Scientist: The target is a DnaJ domain-containing protein from unclassified Lachnospiraceae.

Target sequence: MDQPVYSAEKEQEVVNQWLFQDTVEFEREKEELKRERLELEKMRRQLQWDMEDFERKVAFEEQKLERERQLFEMKWKLLEKEAANLANERDEFNYKVREFESSILHDSAITDKDCSLLFRGVTNELALKKRYKDLMKIYHPDNLAGDTKIVQEISKQYEEMQTQFRARY

Starting minibinder: SEKREVQRIIRRLFLIVAEKGAQSTDPEEQEVYERIQELLAEAFELVSAEDASQRDKSEVMDKNRELYRAVKSGDEEEMRRLVREYS

Folding the sequences together gives this model.
């Protein structure tokens, strides 16, 4: 008989409430997904920028390393050339020394014991002082090759000759 | 060492020059030998310095060799030329 208006209207109101609530939830989820998508796009753009920035930094460092490698190779080549030059100079010097010593050994007949020979050709006191100064440069024991005994004999010879020259005048 | 070798050579050369000078009877030739002795003493001082370079030692050896050859040959004009050049 009478279908309650309440029953039909109440059922329609419940259905409408579900549809409205589902619509509100759907729109809320849709807005959340939209915000998440925008956040992900920002992150993706930032990551792309960071990757491009990193690639530029890597390229710069690689170019810097290549320049440093080229400088090192240039310096190494100069060092090798200088080392070769020094080796050649040493070999040339050693050859000159050996050749010269060979020549002098055959020419020298003088014994180390004749200090009077070192003063031969000296004719006056001024020349005597000059010769003595030169001999002290060569034979003084403070030099690496000096000999204390020969210095004493040179000094003795100097004093004897100095006395002789002064006695003449 | 290289320094000691050069020093030993200069000492021997000084003695050779001293003997040649003593054998000479010409005063002008004697003066040349004395000038060479002075050059050898200067060379000894140069080589003996703590800061003497390898180049310094090599130059001294070149000069001493030329002086030795001139003294050995008795070539007075060559000796005078070298004394002028090396002074």
């Amino acid at each position: 008989m009478d279908q309650p208006v309440y029953s039909a209207e109440k059922e329609q109101e419940v259905v409408n409430q579900w549809l409205f609530q589902d619509t509100v939830e759907f729109e809320r989820e849709k807005e959340e997904l939209k915000r998440e998508r925008l956040e992900l796009e920002k992150m993706r753009r930032q990551l792309q920028w960071d990757m491009e920035d990193f690639e530029r930094k890597v390229a710069f460092e690689e170019q810097k390393l290549e320049r440093e490698r080229q400088l090192f190779e240039m310096k190494w080549k100069l060092l090798e050339k200088e080392a070769a030059n020094l080796a050649n100079e040493r070999d040339e010097f050693n050859y000159k020394v050996r050749e010269f010593e060979s020549s002098i050994l055959h020419d020298s007949a003088i014994t180390d014991k004749d200090c009077s020979l070192l003063f031969r050709g000296v004719t006056n006191e001024l020349a005597l002082k000059k010769r003595y100064k030169d001999l002290m440069k060569i034979y003084h024991p403070d030099n690496l090759a000096g000999d204390t005994k020969i210095v004493q004999e040179i000094s003795k010879q100097y004093e004897e000759m100095q006395t002789q020259f002064r006695a003449r005048y | 060492s290289e320094k000691r070798e050069v020093q030993r050579i200069i000492r021997r050369l000084f003695l050779i020059v001293a003997e040649k000078g003593a054998q000479s009877t010409d005063p002008e030739e004697q003066e040349v030998y004395e000038r060479i002795q002075e050059l050898l003493a200067e060379a000894f001082e140069l080589v003996s310095a703590e800061d003497a370079s390898q180049r310094d030692k090599s130059e001294v050896m070149d000069k001493n060799r030329e002086l030795y050859r001139a003294v050995k040959s008795g070539d007075e004009e060559e000796m005078r030329r070298l004394v002028r050049e090396y002074s």

All structures and outcomes here are computed predictions, with no binding measurements behind them.

The first trial makes A18Q and R65Y in the binder. What happens?

Colleague: The pair is predicted to bind better and becomes the baseline. In binder helix 1, A18 only grazes target L117. Glutamine reaches further, hydrogen bonding to the target's L117 backbone and R131 and packing against L118 and R120. In helix 3, Y65 keeps arginine's contact with target F100 but leaves K96. An amide suits that exposed backbone, though either swap could supply the gain.

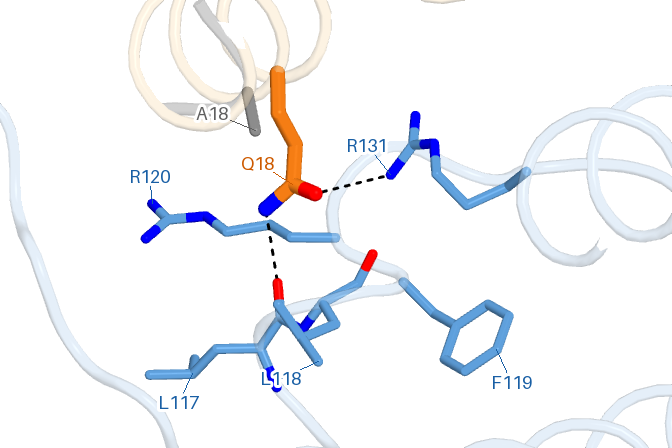
Binder swap A18Q near target L117, L118, R120 and R131, with the old side chain gray, the new one orange and target residues blue. These views use one predicted model apiece and draw its polar contacts as dashes; the text goes by what most predictions agree on, which may be fewer bonds.

Scientist: What about L13E, E38K and K72E together?

Colleague: That variant is predicted to bind far worse, and no reliable pose emerges. All three binder positions make only marginal contact in the baseline. L13E may put a charge beside the target's hydrophobic F100 and I104, and E38K may repel target K130, but the cause is unresolved.

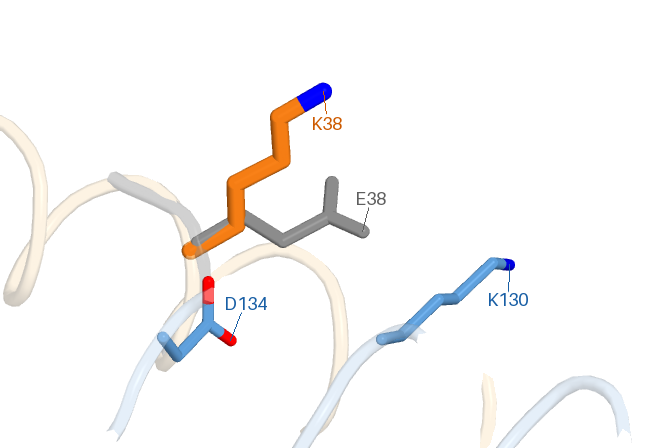
E38K beside target K130 and D134, with the variant laid onto the earlier design's pose.

Scientist: How do R12K, E19A and Q37R fare?

Colleague: Predicted binding is about the same, so the baseline stays. Binder K12 still packs on target I104 and adds a hydrogen bond to the I110 backbone. However, A19 gives up a salt bridge to target R120, and R37 trades a hydrogen bond with target R131 for packing against a like charge. Gains and losses may cancel.

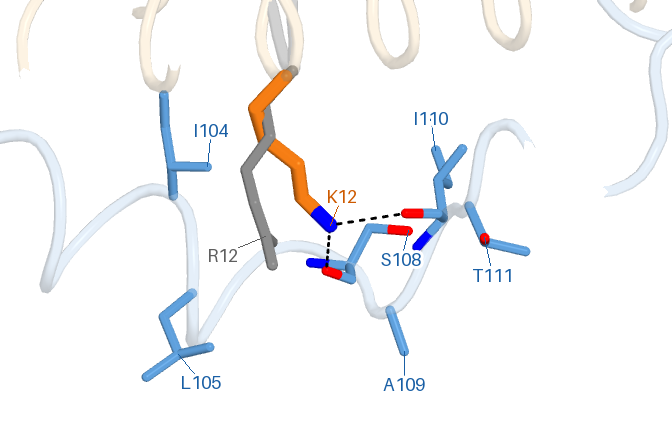
R12K with target I104, I110 and neighboring residues.

Scientist: And the trial with E45D and M61T?

Colleague: It is predicted to destabilize the complex. Binder D45 preserves the salt bridge to target K137. In helix 3, M61 lies across target F93, V97 and F100, which the shorter threonine hardly reaches. Poorer coverage of that hydrophobic patch is the likelier cause, although the swaps aren't separated.

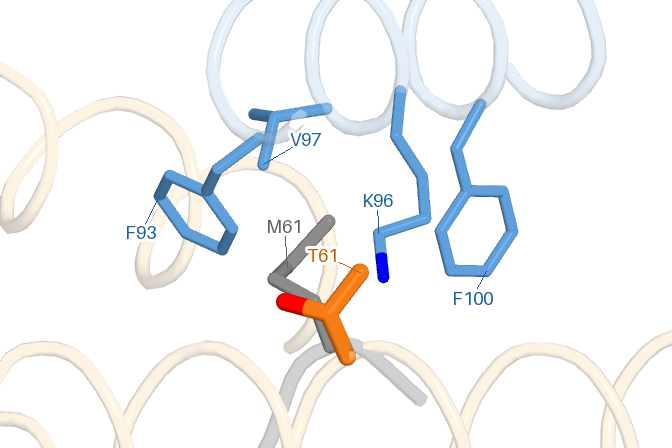
M61T facing target F93, K96, V97 and F100.

Scientist: Suppose the binder takes E34K, M61L and Y65H.

Colleague: Little change in binding is predicted, and none is kept. Unlike threonine, L61 covers target F93, V97 and F100, and it also meets K96. H65 rests on target F100 as tyrosine does, while position 34 goes from slight contact to nothing lasting. This suggests that position 61 needs hydrophobic bulk rather than methionine specifically.

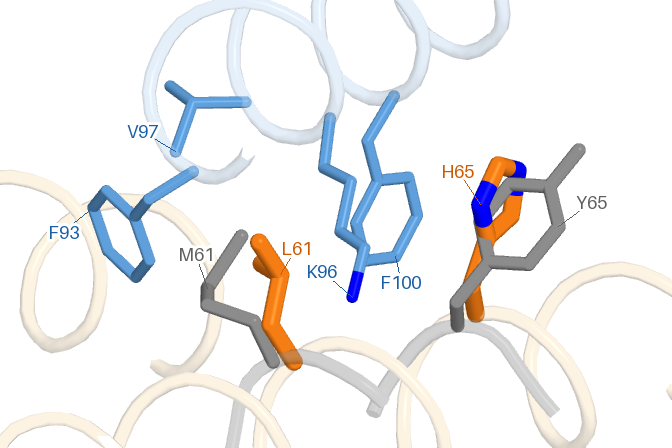
M61L and Y65H against target F93, K96, V97 and F100.

Scientist: What does Q37M do alone?

Colleague: It leaves predicted stability essentially unchanged, so it isn't adopted here. This helix 2 residue exchanges its hydrogen bond to target R131 for packing against the same arginine, and binder E34 picks up a salt bridge there. The original hydrogen bond seems replaceable.

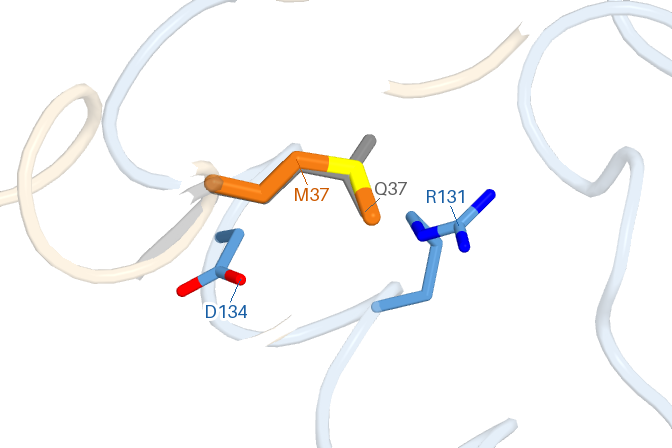
Q37M near target R131 and D134.

Scientist: Next come R8Y, F44W and S58W.

Colleague: Together they are predicted to destabilize the complex severely, leaving no trustworthy pose. In the baseline, binder R8 pairs with target E101, F44 packs on target K137, I138 and N143, and S58 just brushes target F93. Tyrosine cannot make that salt bridge, and either tryptophan might crowd the interface, but this trial cannot assign blame.

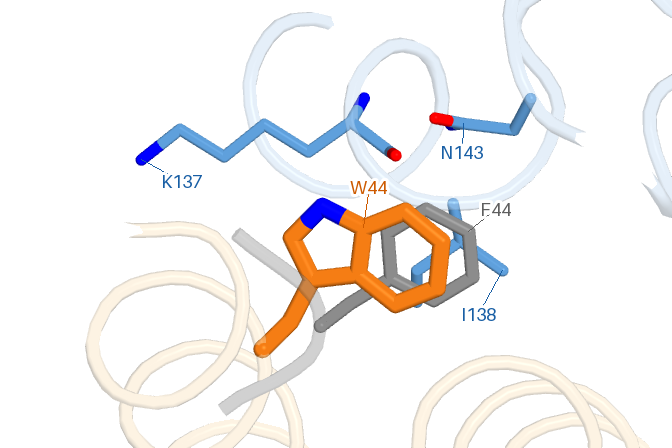
F44W with target K137, I138 and N143.

Scientist: What if the only swap is D62Q?

Colleague: The binder is predicted to bind worse. D62, in helix 3, forms a salt bridge with target K96, whereas neutral glutamine finds no steady partner. Binder E2 and E5 also lose their packing on target F93 and V97. The charge pair probably helps hold this end of the interface in place.

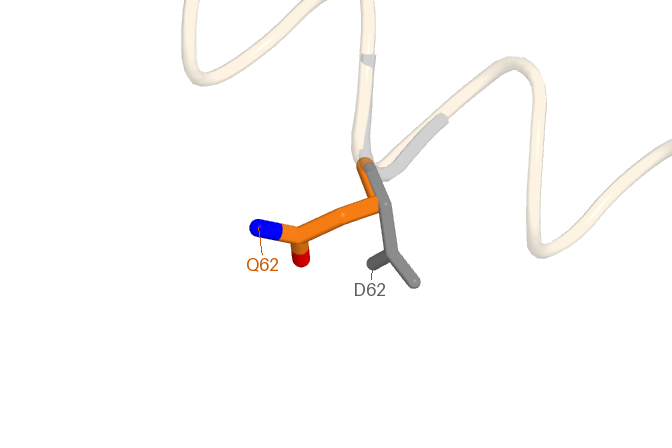
D62Q, with the old binder laid onto the new pose and no target residue close enough to be drawn.

Scientist: And F44W by itself?

Colleague: That alone is predicted to bind much worse. Tryptophan still packs on target K137 and I138 and even hydrogen bonds to the K137 backbone. Yet target N143 loses its contacts with binder positions 44 and 11, and binder Q18 loses packing on target R120 and R131. The larger ring may disturb how the helices sit, which could also account for the earlier variant containing it.

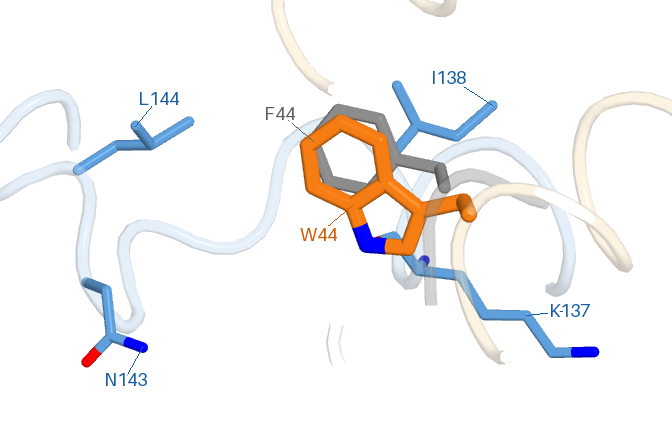
F44W beside target K137, I138, N143 and L144.

Scientist: How about R11F with Y65M?

Colleague: A large predicted destabilization follows, with no dependable pose. Binder R11 hydrogen bonds to the backbone of target I138 and N143, which a phenylalanine side chain cannot do. Y65M also removes the ring lying on target F100. Either loss could matter.

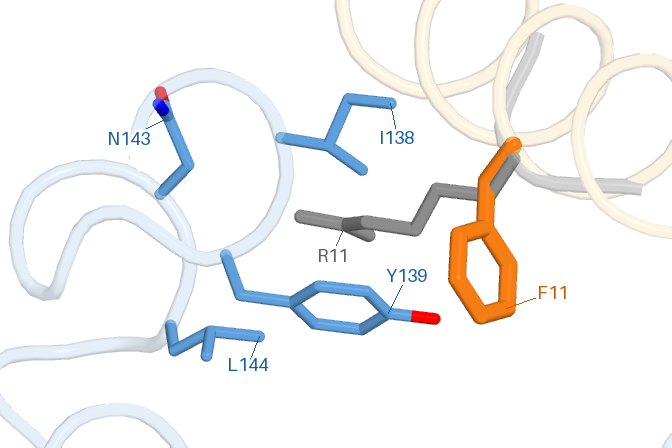
R11F near target I138, Y139, N143 and L144, with the variant laid onto the earlier design's pose.

Scientist: What comes of E38D, Y65F and V71I?

Colleague: Modelled binding is far worse. Binder D38 gains a salt bridge to target K130 but sits close to the like charge of D134. F65 fails to hold tyrosine's contact with target F100, and position 71 has no stable contact before or after. Helix 1 also loses packing on target F93, V97 and D107. These contacts don't fully explain so large a drop from such conservative swaps.

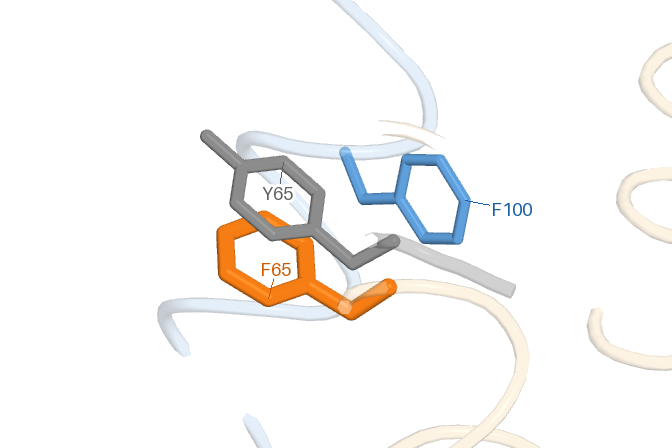
Y65F with target F100.

Scientist: What happens with F44Q?

Colleague: This swap is predicted to stabilize the complex, and it joins the baseline. Glutamine retains the packing on target K137 and I138, contacts P141 instead of N143, and hydrogen bonds to the I138 backbone. Binder S48 now meets target P141, and binder E38 pairs with target K130. Since tryptophan also makes a backbone hydrogen bond, the advantage probably involves glutamine's slimmer, flexible shape at the end of this target helix.

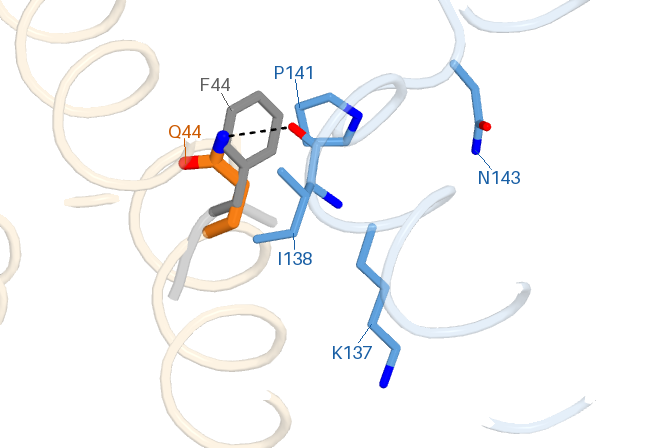
F44Q among target K137, I138, P141 and N143.

Scientist: And E5S, near the start of binder helix 1?

Colleague: It is predicted to bind better, so it is carried forward. Glutamate packs on target V97, while serine only skims V97 and E101, and binder V6 now packs on V97. Removing a negative charge near target E101 may help, but the contacts give no clear explanation.

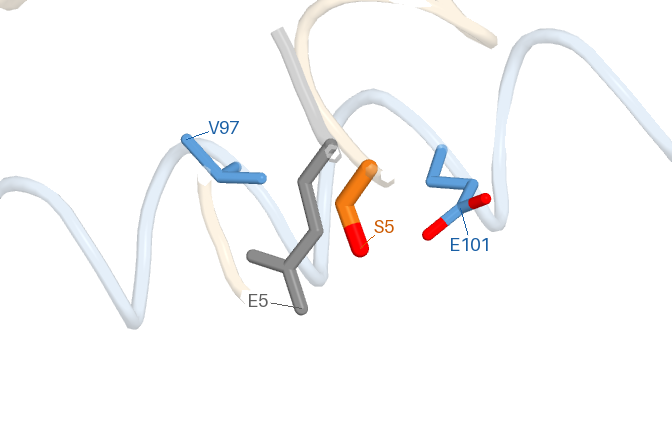
E5S near target V97 and E101.

Scientist: What about E2P, R12T and Q37M?

Colleague: The three are predicted to stabilize the complex and form the new baseline. Binder P2 packs on target N94 as glutamate does, and proline is often tolerated at the start of a helix. T12 stays on target I104 but drops the hydrogen bond to the I110 backbone. M37 packs on target R131, which glutamine hardly touches in the preceding baseline. Binder S5 and Q18 also gain hydrogen bonds to target E101 and the F119 backbone, respectively. Q37M alone makes no real difference on an earlier baseline, so the credit stays with the group.

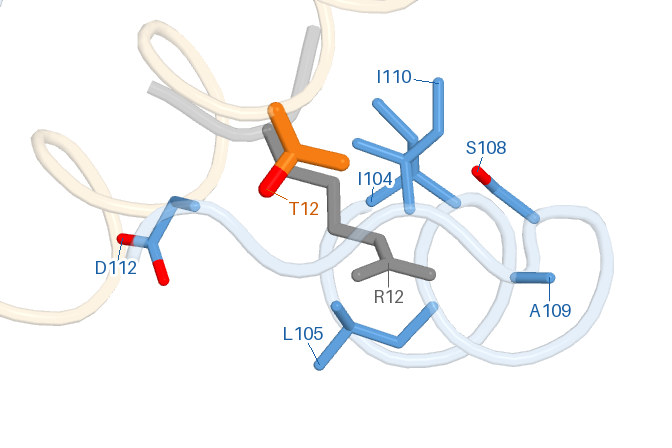
R12T with target I104, I110, D112 and neighboring residues.

Scientist: How does the binder respond to I16A and L40D?

Colleague: It is predicted to bind far worse, without a convincing pose. I16 packs on target I104 and S108, and alanine would cover less of that surface. L40 scarcely contacts target I138, but aspartate there could weaken binder helix 2 or its packing within the bundle. Both remain possible causes.

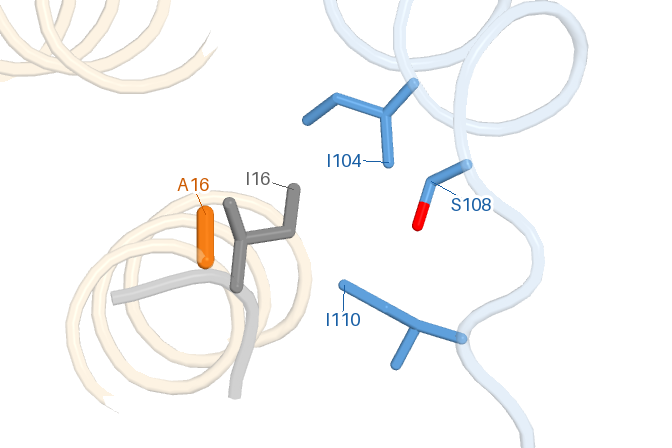
I16A near target I104, S108 and I110.

Scientist: And I9T, R11S and F14L, all in binder helix 1?

Colleague: They are predicted to destabilize the complex greatly, and the pose shifts. I9 packs on target V97, F100 and E101, while threonine ends up on F93. S11 hydrogen bonds to the target's I138 backbone but lacks arginine's salt bridge to D112. L14 meets target I138 and Y139, losing phenylalanine's contacts with R131, D134 and L135. Shrinking all three probably removes the fit that positions this helix.

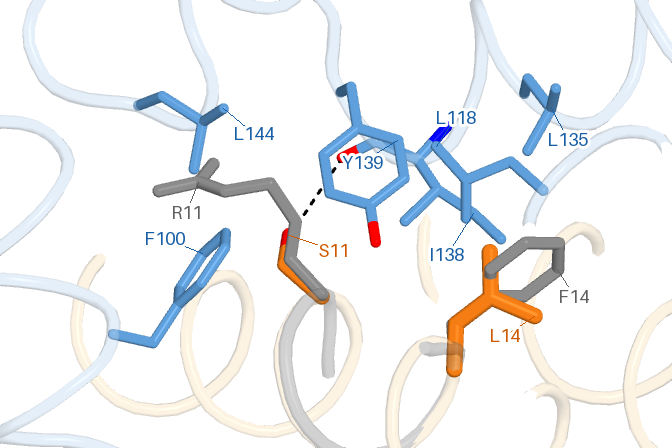
F14L and R11S near target L135, I138 and Y139, with the old binder laid onto the new pose.

Scientist: Which design comes out best overall?

Colleague: The one carrying E2P, E5S, R12T, A18Q, Q37M, F44Q and R65Y. It is predicted to bind far better than the start, with a confidently modelled interface.

Final sequence: SPKRSVQRIIRTLFLIVQEKGAQSTDPEEQEVYERIMELLAEAQELVSAEDASQRDKSEVMDKNYELYRAVKSGDEEEMRRLVREYS

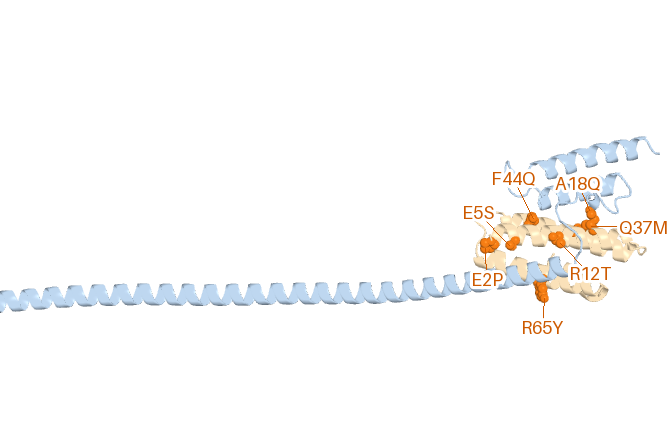
The whole final complex, with the target pale blue, the binder pale orange and side chains that differ from the start shown as orange spheres.

Scientist: So what does this target want from a binder?

Colleague: The predictions favor hydrophobic coverage of the target helix bearing F93, V97, F100 and I104. Binder V6, I9, I16, Y68 and methionine or leucine at 61 provide it, with tyrosine or perhaps histidine at 65. Binder F14 covers a second patch around target L135 and I138.

At the edges, they favor slender polar side chains that reach the target's backbone: binder Q18 at L117 and F119, and Q44 at I138. Charges should be complementary, with binder D62 facing target K96, R8 facing E101, and R11 facing D112. Serine is preferred to glutamate at binder position 5, while position 37 appears tolerant.

The clearest things to avoid are tryptophan at binder position 44 and neutralizing D62, since each is predicted to weaken binding on its own. Combined swaps also argue, less certainly, against shrinking binder I9, F14, I16 or M61, replacing R11, or putting acidic side chains at 13 and 40.